Interviewer: The surface this nanobody covers is a patch of helices and loops beside a strand, on a nucleotidyltransferase family protein from a Deltaproteobacteria bacterium.

The target is: MMDTSHKLQKLIAKAIATKDKLERQIYVAAVISSAFEKKGIQTVLVGGAVVEYYTAGGYTTADIDMILPPLEKEEVESVMKELGFERFEDYRHWLHPDIPVPVEFPPGPLQVGHLLIQEVNEIEVEKIKLKILKVEDILLDRLIMAQEWKDLQTQIQAEMLMYAHYAEIDWAYVHQKSSQFGILKQFQKVQRRVKQRVKGK

The starting nanobody is: QVQLVESGGGLVQPRGSLRLSCAASGFTVTSALMSWYRQAPGKEREMVSTIYGTIGAINYSDSVKGRFTISRDNAKNTVYLHMNSLKPEDTAVYYCNALSKSGNPWGQGTQVTVSS

Predicted structure:
Amino acid sequence: MMDTSHKLQKLIAKAIATKDKLERQIYVAAVISSAFEKKGIQTVLVGGAVVEYYTAGGYTTADIDMILPPLEKEEVESVMKELGFERFEDYRHWLHPDIPVPVEFPPGPLQVGHLLIQEVNEIEVEKIKLKILKVEDILLDRLIMAQEWKDLQTQIQAEMLMYAHYAEIDWAYVHQKSSQFGILKQFQKVQRRVKQRVKGK
Amino acid sequence: QVQLVESGGGLVQPRGSLRLSCAASGFTVTSALMSWYRQAPGKEREMVSTIYGTIGAINYSDSVKGRFTISRDNAKNTVYLHMNSLKPEDTAVYYCNALSKSGNPWGQGTQVTVSS
Repeated sequence: MMDTSHKLQKLIAKAIATKDKLERQIYVAAVISSAFEKKGIQTVLVGGAVVEYYTAGGYTTADIDMILPPLEKEEVESVMKELGFERFEDYRHWLHPDIPVPVEFPPGPLQVGHLLIQEVNEIEVEKIKLKILKVEDILLDRLIMAQEWKDLQTQIQAEMLMYAHYAEIDWAYVHQKSSQFGILKQFQKVQRRVKQRVKGK
Repeated sequence: QVQLVESGGGLVQPRGSLRLSCAASGFTVTSALMSWYRQAPGKEREMVSTIYGTIGAINYSDSVKGRFTISRDNAKNTVYLHMNSLKPEDTAVYYCNALSKSGNPWGQGTQVTVSS
């Protein structure tokens, strides 16, 4: 019925009109995902926007980060310019004049620590499938950052993820990967603190 | 006060259908990540489906994709789980959960039993 280009223009218009920051970020990610999918290219949402999604806005971030497979920079530029985005510094950083959501394409491959990620979660927005990291993997990512950078904010994000999804998280997997990544003590410390909060609810 | 109340569980034959309801009070379902979980006897609780925000961003577990549909009626502040092509493996207590700035409540659960 409606072609893909017309559908993407409608999503861009919704992103411009949307006041809720997380909903706007999701619309932008969906638009970009769909545009690359037209060319047979898979994208995966990573970073702080994934934390923001899983915490239902409990954590907020300014931008979105998406992983692309290896591409020529001209192909990335062609897709992003068609969507009305302007290159900020290089082909990995993009701004839209009417949408206050900076977009970054961090270097691939899709990995957490040294683990290549093969399976991801998928959400549906306006009939568009958007791939995102699983809650376990974004949790591990934040625990690695918290330990390596001694960063309280990423530790708080890990706590929020654990609290919000305690009943869902595959703790055996997280434990195993934490041991492999050398962050087991960090993981257990954070998990213990959250476990007490979960008991109290 | 924030509250979730599930209903619609019951006994159903294989390949049958049920619709579960989760009525929310004390917050608006479009302001939350609304989720259905289930717990079979002797198993861990697992995510079934979620719906987030005014945009209605939807997620399904692999075990239910194509068979279950999450939806909501915003005027009734109610989330639904439409379950089709039911299998004995779907037998569980189904729980509604909400994650929002107002809290992270759980419902009491509703039993779904798929016979034979």

How do they meet?

Designer: Numbering sequentially along each chain, the binder's CDR2 loop lies against target Leu22, Glu23, Ile26 and Tyr27 and the strand around Glu124. CDR3 and the framework reach target Ala164, Ala167 and Glu168. Every structure and binding change here is computed, with no measurement to confirm it.

Interviewer: Round one changes binder Thr54 to Glu. Its backbone hydrogen-bonds to target Glu23. Is that an improvement or a regression?

Designer: A predicted improvement, so it becomes the baseline, the design we build on. Glu54 keeps the bond and also rests against Glu23, while binder Arg45 reaches target Ala167. The added packing may explain the gain.

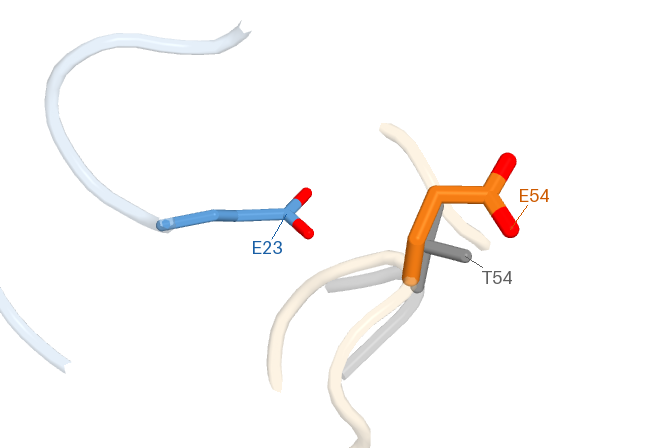
Thr54 to Glu beside target Glu23, with the old side chain gray, the new one orange and the target blue. Each close-up shows one of several predicted models, with close polar atoms joined by dashes; the description keeps to bonds found in a majority of the models.

Interviewer: Binder Ala57 grazes target Ile123, Glu124 and Val125. Tell me whether Ala57 to Arg gains or loses affinity.

Designer: It loses much of its predicted affinity. No reliable pose emerges, perhaps because arginine cannot fit beside the strand.

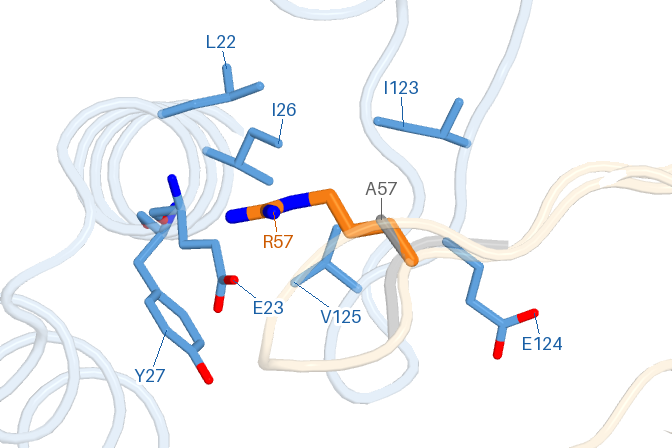
Ala57 to Arg, overlaid on the earlier pose near target Ile123, Glu124 and Val125.

Interviewer: Next come Ile55 to Glu, Asn59 to Pro and Leu99 to Gly. On the target, the first touches Glu23, Ile26 and Val125, the second Ile123, and the third Thr55, Ala56 and Ala164. Explain whether affinity rises or falls.

Designer: It falls steeply in the prediction, leaving the binder's placement uncertain. Removing two hydrophobic side chains could be responsible, as could proline's backbone constraint.

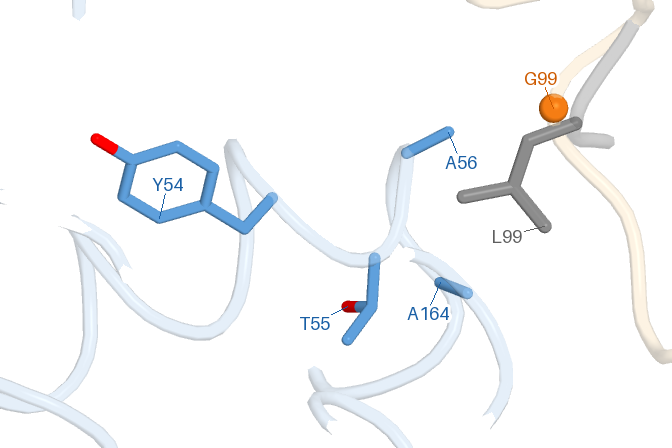
Leu99 to Gly, overlaid on the earlier pose near target Thr55, Ala56 and Ala164.

Interviewer: Assess whether Leu33 to Trp, Gly53 to His and Gly56 to Arg damage binding. The leucine skims target Tyr53, Tyr54, Ala56 and His165; the glycines skim target Glu23 and Glu124, respectively.

Designer: They do; predicted binding suffers badly, with no dependable pose. All three add bulk, so crowding is plausible.

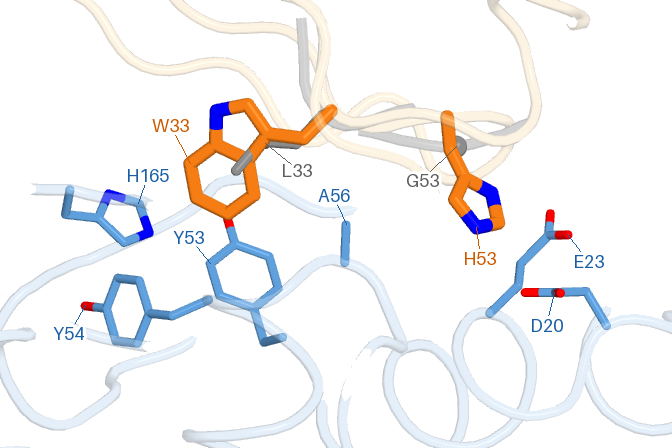
Leu33 to Trp and Gly53 to His near target Glu23, Tyr53 and His165.

Interviewer: Are Tyr52 to Leu and Asn59 to Ser an improvement or a regression? The tyrosine lies against target Leu22, Ile26 and Ala56, the asparagine against target Ile123.

Designer: A computed improvement, and both join the baseline. Leu52 meets target Leu22 and Tyr53, Ser59 retains the Ile123 contact, and binder Thr50 gains a hydrogen bond to target Tyr53. Smaller side chains may let the loop settle better.

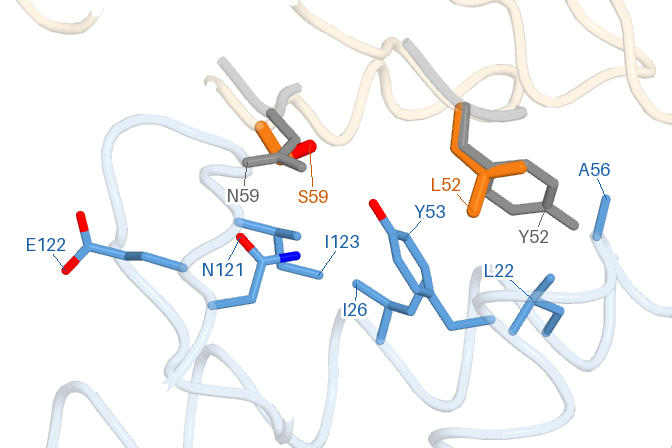
Tyr52 to Leu and Asn59 to Ser near target Leu22, Tyr53 and Ile123.

Interviewer: Take Thr30 to Arg, Ile58 to Lys and Leu99 to His. Thr30 brushes target Glu23, Ile58 pairs backbones with target Glu124, and Leu99 covers target Thr55, Ala56 and Ala164. Is affinity gained or lost?

Designer: Lost, by a wide predicted margin. Arg30 finds no lasting contact, and Lys58 keeps the pairing. His99 hydrogen-bonds to target Ala164's backbone but leaves the other two residues, which may cost more than the bond returns.

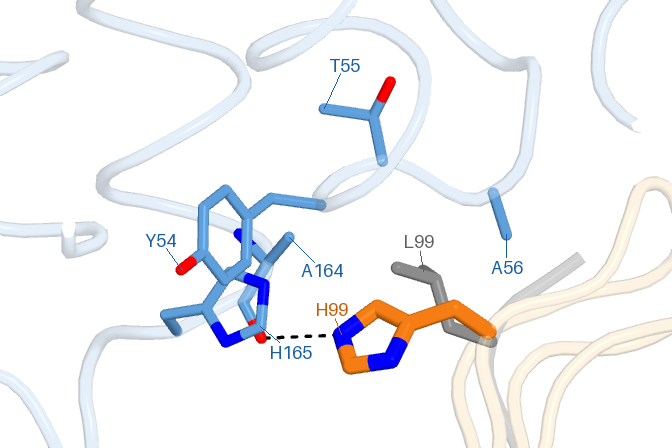
Leu99 to His near target Thr55, Ala56 and Ala164.

Interviewer: Explain whether Gly53 to Leu alone gains or loses affinity. The glycine only just reaches target Glu23.

Designer: It is predicted to lose heavily, and no trustworthy pose results. In this baseline, the loop may need glycine's flexibility or small size.

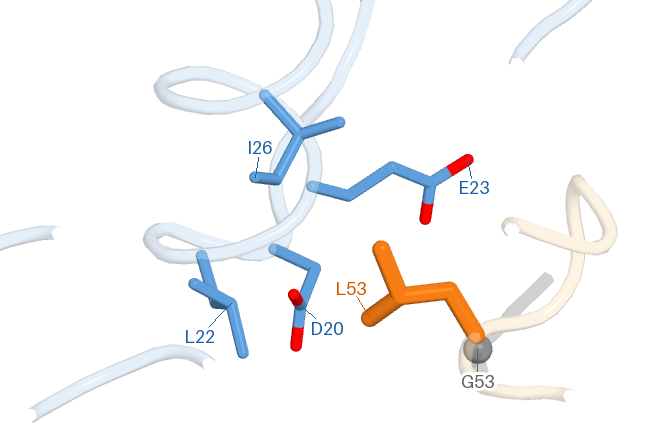
Gly53 to Leu near target Leu22, Glu23 and Ile26.

Interviewer: Do Leu33 to Lys, Gly53 to Leu and Gly56 to Pro together damage binding? The old residues make only glancing contacts, around target Tyr53, Glu23 and Glu124, respectively.

Designer: They don't; predicted binding improves, and all three enter the baseline. Lys33 hydrogen-bonds to target Tyr53's backbone and lies against it and Ala56. Leu53 nestles among target Leu22, Glu23, Ile26 and Tyr27. Binder Glu54 gains a salt bridge to target Lys14, though it sits near the like-charged Glu23.

These gains apparently outweigh losing binder Thr50's hydrogen bond, Leu52's contact with target Leu22 and Ile55's bond to target Glu23. Since Leu53 alone fares poorly, one or both companions probably help accommodate it.

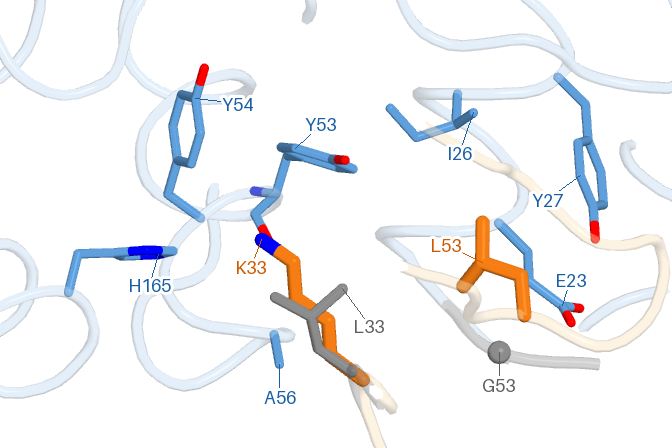
Leu33 to Lys and Gly53 to Leu near target Ile26, Tyr27 and Tyr53.

Interviewer: Now Pro56 to Ser and Ile58 to Thr. The proline skims target Glu124 through Glu126, and the isoleucine makes the backbone pairing. Improvement or regression?

Designer: A large predicted regression. The pairing survives, but binder Leu53 loses target Tyr27, and the salt bridge to target Lys14 disappears. Proline's rigidity may hold the loop in position.

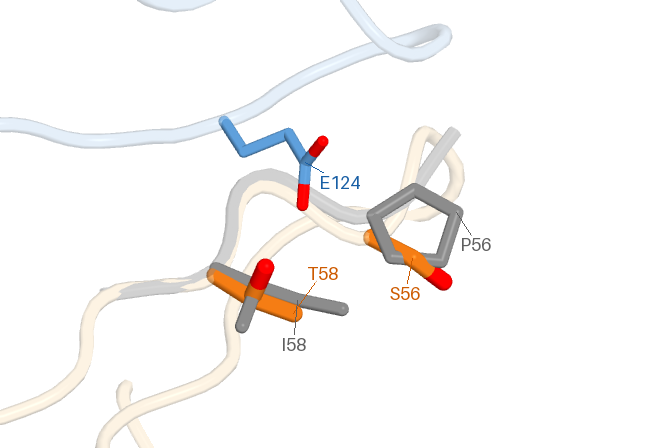
Ile58 to Thr and Pro56 to Ser beside target Glu124.

Interviewer: Tell me whether Leu53 to Phe, Glu54 to Tyr and Ile55 to Val gain or lose affinity. Leu53 covers the patch around target Ile26, Glu54 bridges to target Lys14, and Ile55 now contacts target Lys10, Leu11, Lys14, Tyr27 and Glu126.

Designer: They lose a great deal of predicted affinity, with no convincing pose. Removing the charge while reshaping two packed side chains probably spoils the fit.

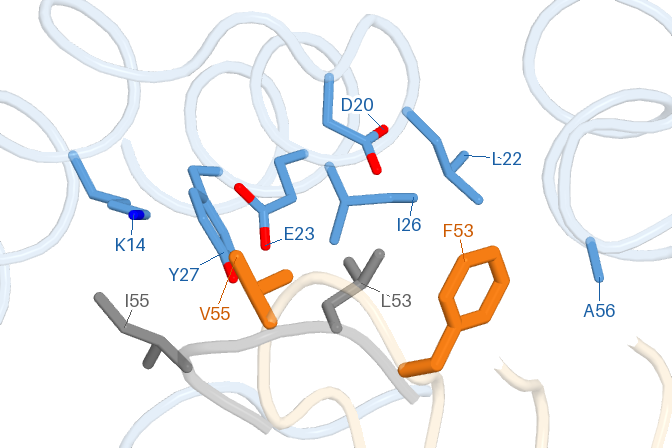
Ile55 to Val and Leu53 to Phe, overlaid on the earlier pose near target Lys14, Ile26 and Tyr27.

Interviewer: Explain how Lys33 to Trp, Glu54 to Met and Ser59 to His affect affinity. Their current polar partners include, respectively, target Tyr53, Lys14, and both Asn121 and Glu122.

Designer: Computed affinity drops sharply, and the pose is unresolved. Lost polar bonds or added bulk could explain it, but no single mutation can be blamed.

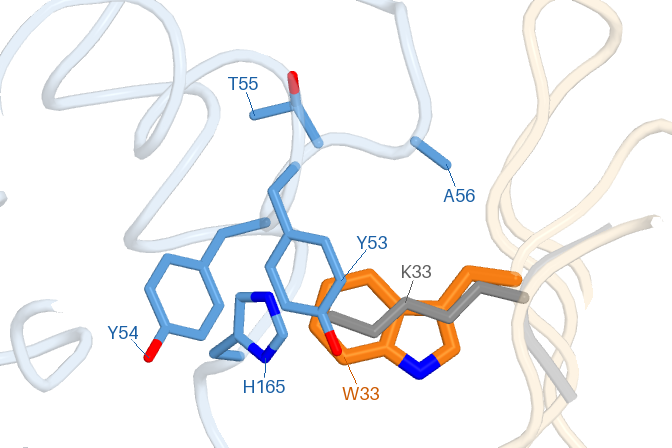
Lys33 to Trp near target Tyr53, Ala56 and His165.

Interviewer: Assess whether Ser59 to Arg and Lys101 to Arg damage binding. The serine bonds to the target strand, while the lysine grazes target Gly57.

Designer: They do; modelled binding suffers severely. Without a reliable pose, I can only suspect that arginine is too long for serine's place.

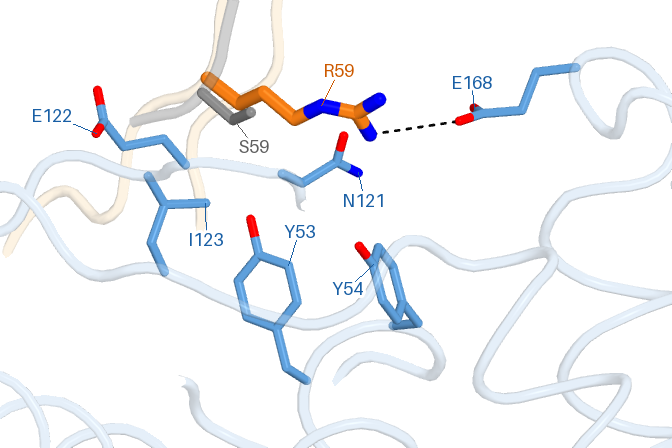
Ser59 to Arg near target Asn121, Glu122 and Ile123.

Interviewer: Consider Leu53 to Phe, Glu54 to Leu and Ile55 to Phe, in the stretch touching target Lys14, Glu23 and Tyr27. Improvement or regression?

Designer: A large regression in the prediction. Phe53 misses target Tyr27, Leu54 cannot form the salt bridge, and Phe55 leaves target Lys10, Leu11 and Lys14. Extra hydrophobic bulk seems a poor substitute for matching shape and charge.

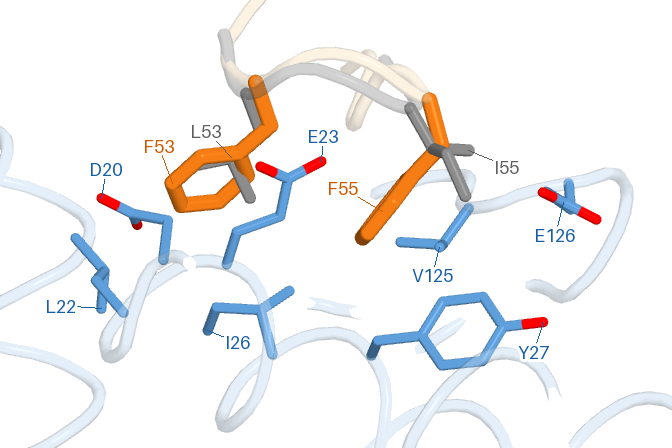
Ile55 to Phe and Leu53 to Phe near target Glu23, Ile26 and Tyr27.

Interviewer: Does Ile58 to Thr alone, at the backbone pairing with target Glu124, gain or lose affinity?

Designer: Neither; predicted affinity is about unchanged, and the baseline keeps Ile58. The pairing persists, presumably because it uses no side-chain atoms. That points to Pro56 to Ser as the likelier problem in round nine.

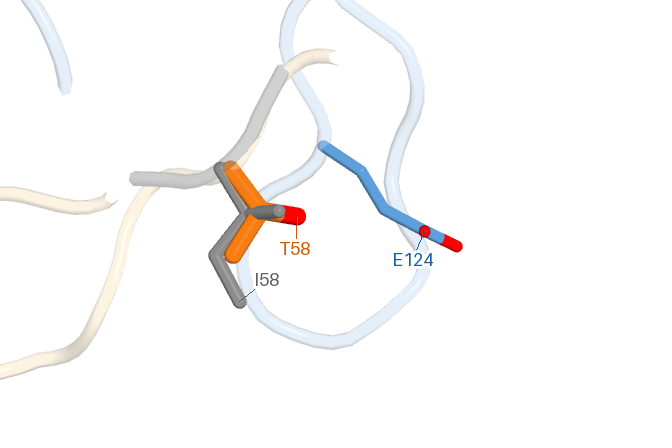
Ile58 to Thr beside target Glu124.

Interviewer: Next are Ala57 to Asp, Ser59 to Tyr and Asn104 to Val. Ala57 brushes target Ile26, Glu124 and Val125, Ser59 bonds to the strand, and Asn104 skims target Tyr163, Ala164 and Lys201. Explain which way affinity moves.

Designer: Far downward, by prediction, with no settled pose. Aspartate may be unwelcome among hydrophobic and acidic neighbours, and tyrosine may crowd the strand.

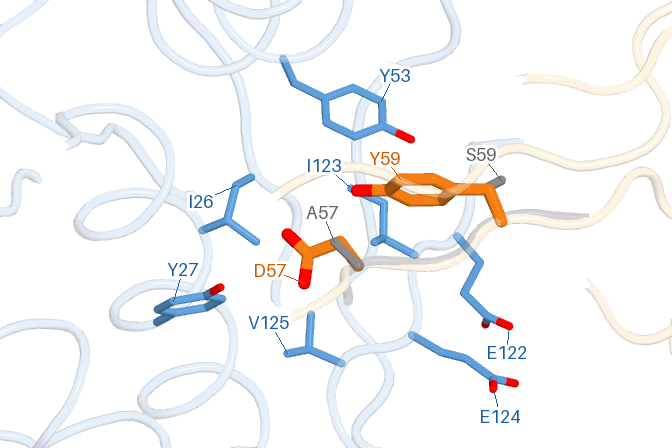
Ser59 to Tyr and Ala57 to Asp, overlaid on the earlier pose near target Ile26, Ile123 and Glu124.

Interviewer: Binder Leu52 leans on target Tyr53. Does Leu52 to Trp damage binding?

Designer: It does; expected binding suffers greatly. Tryptophan adds contacts with target Leu22 and Ala56, but binder Leu53 loses target Ile26 and Tyr27, and Glu54 no longer rests against target Lys14. The large ring seems to displace its neighbours.

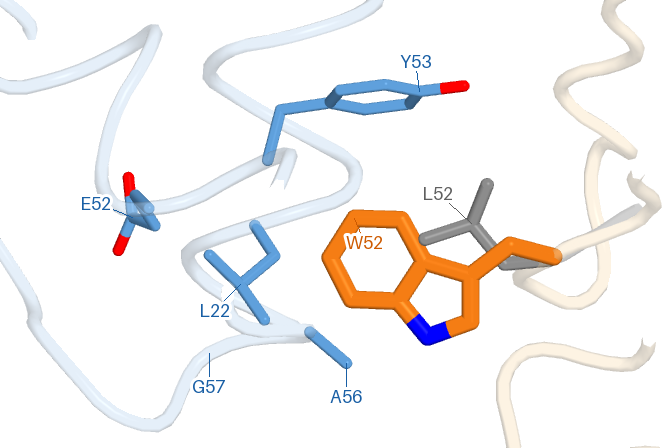
Leu52 to Trp near target Leu22, Tyr53 and Ala56.

Interviewer: Are Ile58 to Leu and Leu99 to Ile an improvement or a regression? One pairs with target Glu124; the other covers target Thr55, Ala56 and Ala164.

Designer: Neither; predicted binding is on par, so the baseline stands. The pairing holds and Ile99 retains both alanines, suggesting that a similar aliphatic side chain suffices.

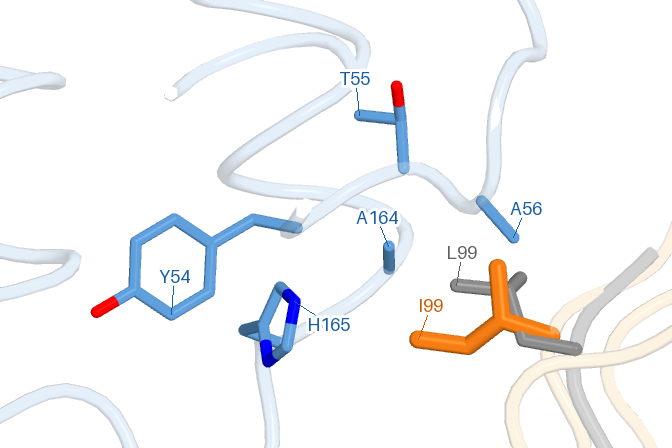
Leu99 to Ile near target Thr55, Ala56 and Ala164.

Interviewer: Tell me whether Thr50 to Gly, Ile55 to Tyr and Ile58 to Val gain or lose affinity. Thr50 grazes target Tyr53, Ile55 sits against target Leu11, Tyr27 and their neighbours, and Ile58 pairs with the strand.

Designer: They lose substantially in the prediction, and placement is uncertain. Since position 58 tolerates some substitutions, I suspect tyrosine's bulk or glycine's flexibility.

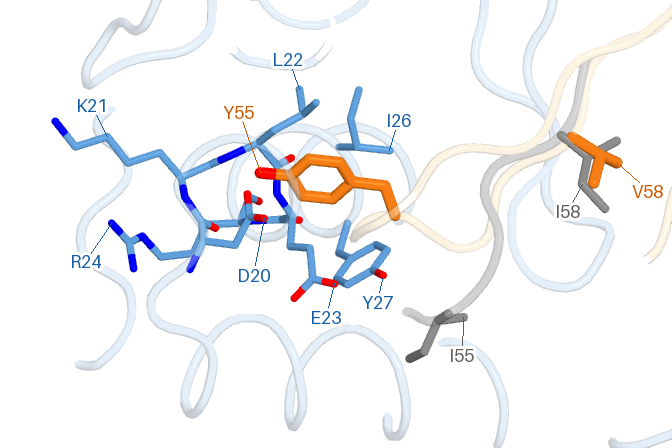
Ile55 to Tyr and Ile58 to Val, overlaid on the earlier pose near target Glu23, Ile26 and Tyr27.

Interviewer: Which design is best overall?

Designer: The one from round eight, predicted to bind far better than the start, with a confidently modelled interface. It carries Leu33 to Lys, Tyr52 to Leu, Gly53 to Leu, Thr54 to Glu, Gly56 to Pro and Asn59 to Ser.

Its sequence is: QVQLVESGGGLVQPRGSLRLSCAASGFTVTSAKMSWYRQAPGKEREMVSTILLEIPAISYSDSVKGRFTISRDNAKNTVYLHMNSLKPEDTAVYYCNALSKSGNPWGQGTQVTVSS

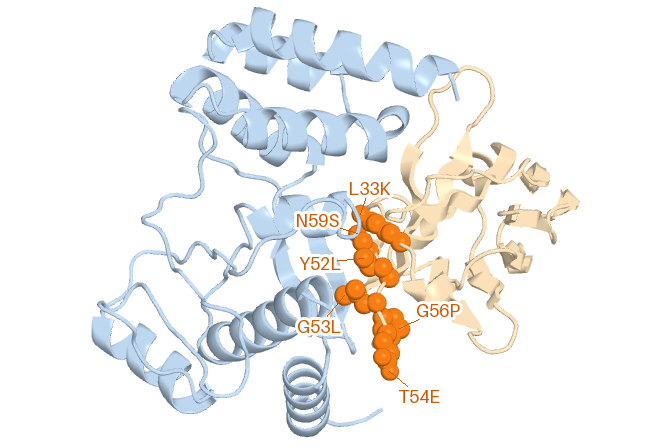
The final complex, target pale blue and binder pale orange, with side chains that differ from the start as orange spheres.

Interviewer: What does this target want from a binder?

Designer: The predictions favor a closely fitted CDR2: aliphatic side chains at 52, 53 and 55 against the target helices, glutamate at 54 facing target Lys14, and proline at 56. Along the strand, they favor small residues, Ala57 and a hydrogen-bonding Ser59, while position 58 supplies a backbone bond and allows some variety.

Elsewhere, binder Lys33 bonds to target Tyr53's backbone, and leucine or isoleucine at 99 covers target Ala56 and Ala164. In the framework, Tyr37 and Met47 meet target Glu168, Trp106 meets target Ala167, and Lys65 forms a salt bridge with target Glu122.

The predictions argue against arginine at 57, tryptophan at 52, and Leu53 introduced alone. Aromatic rings at 33, 53 and 55 and large residues at 59 also look unfavorable, though that evidence comes only from combined mutations.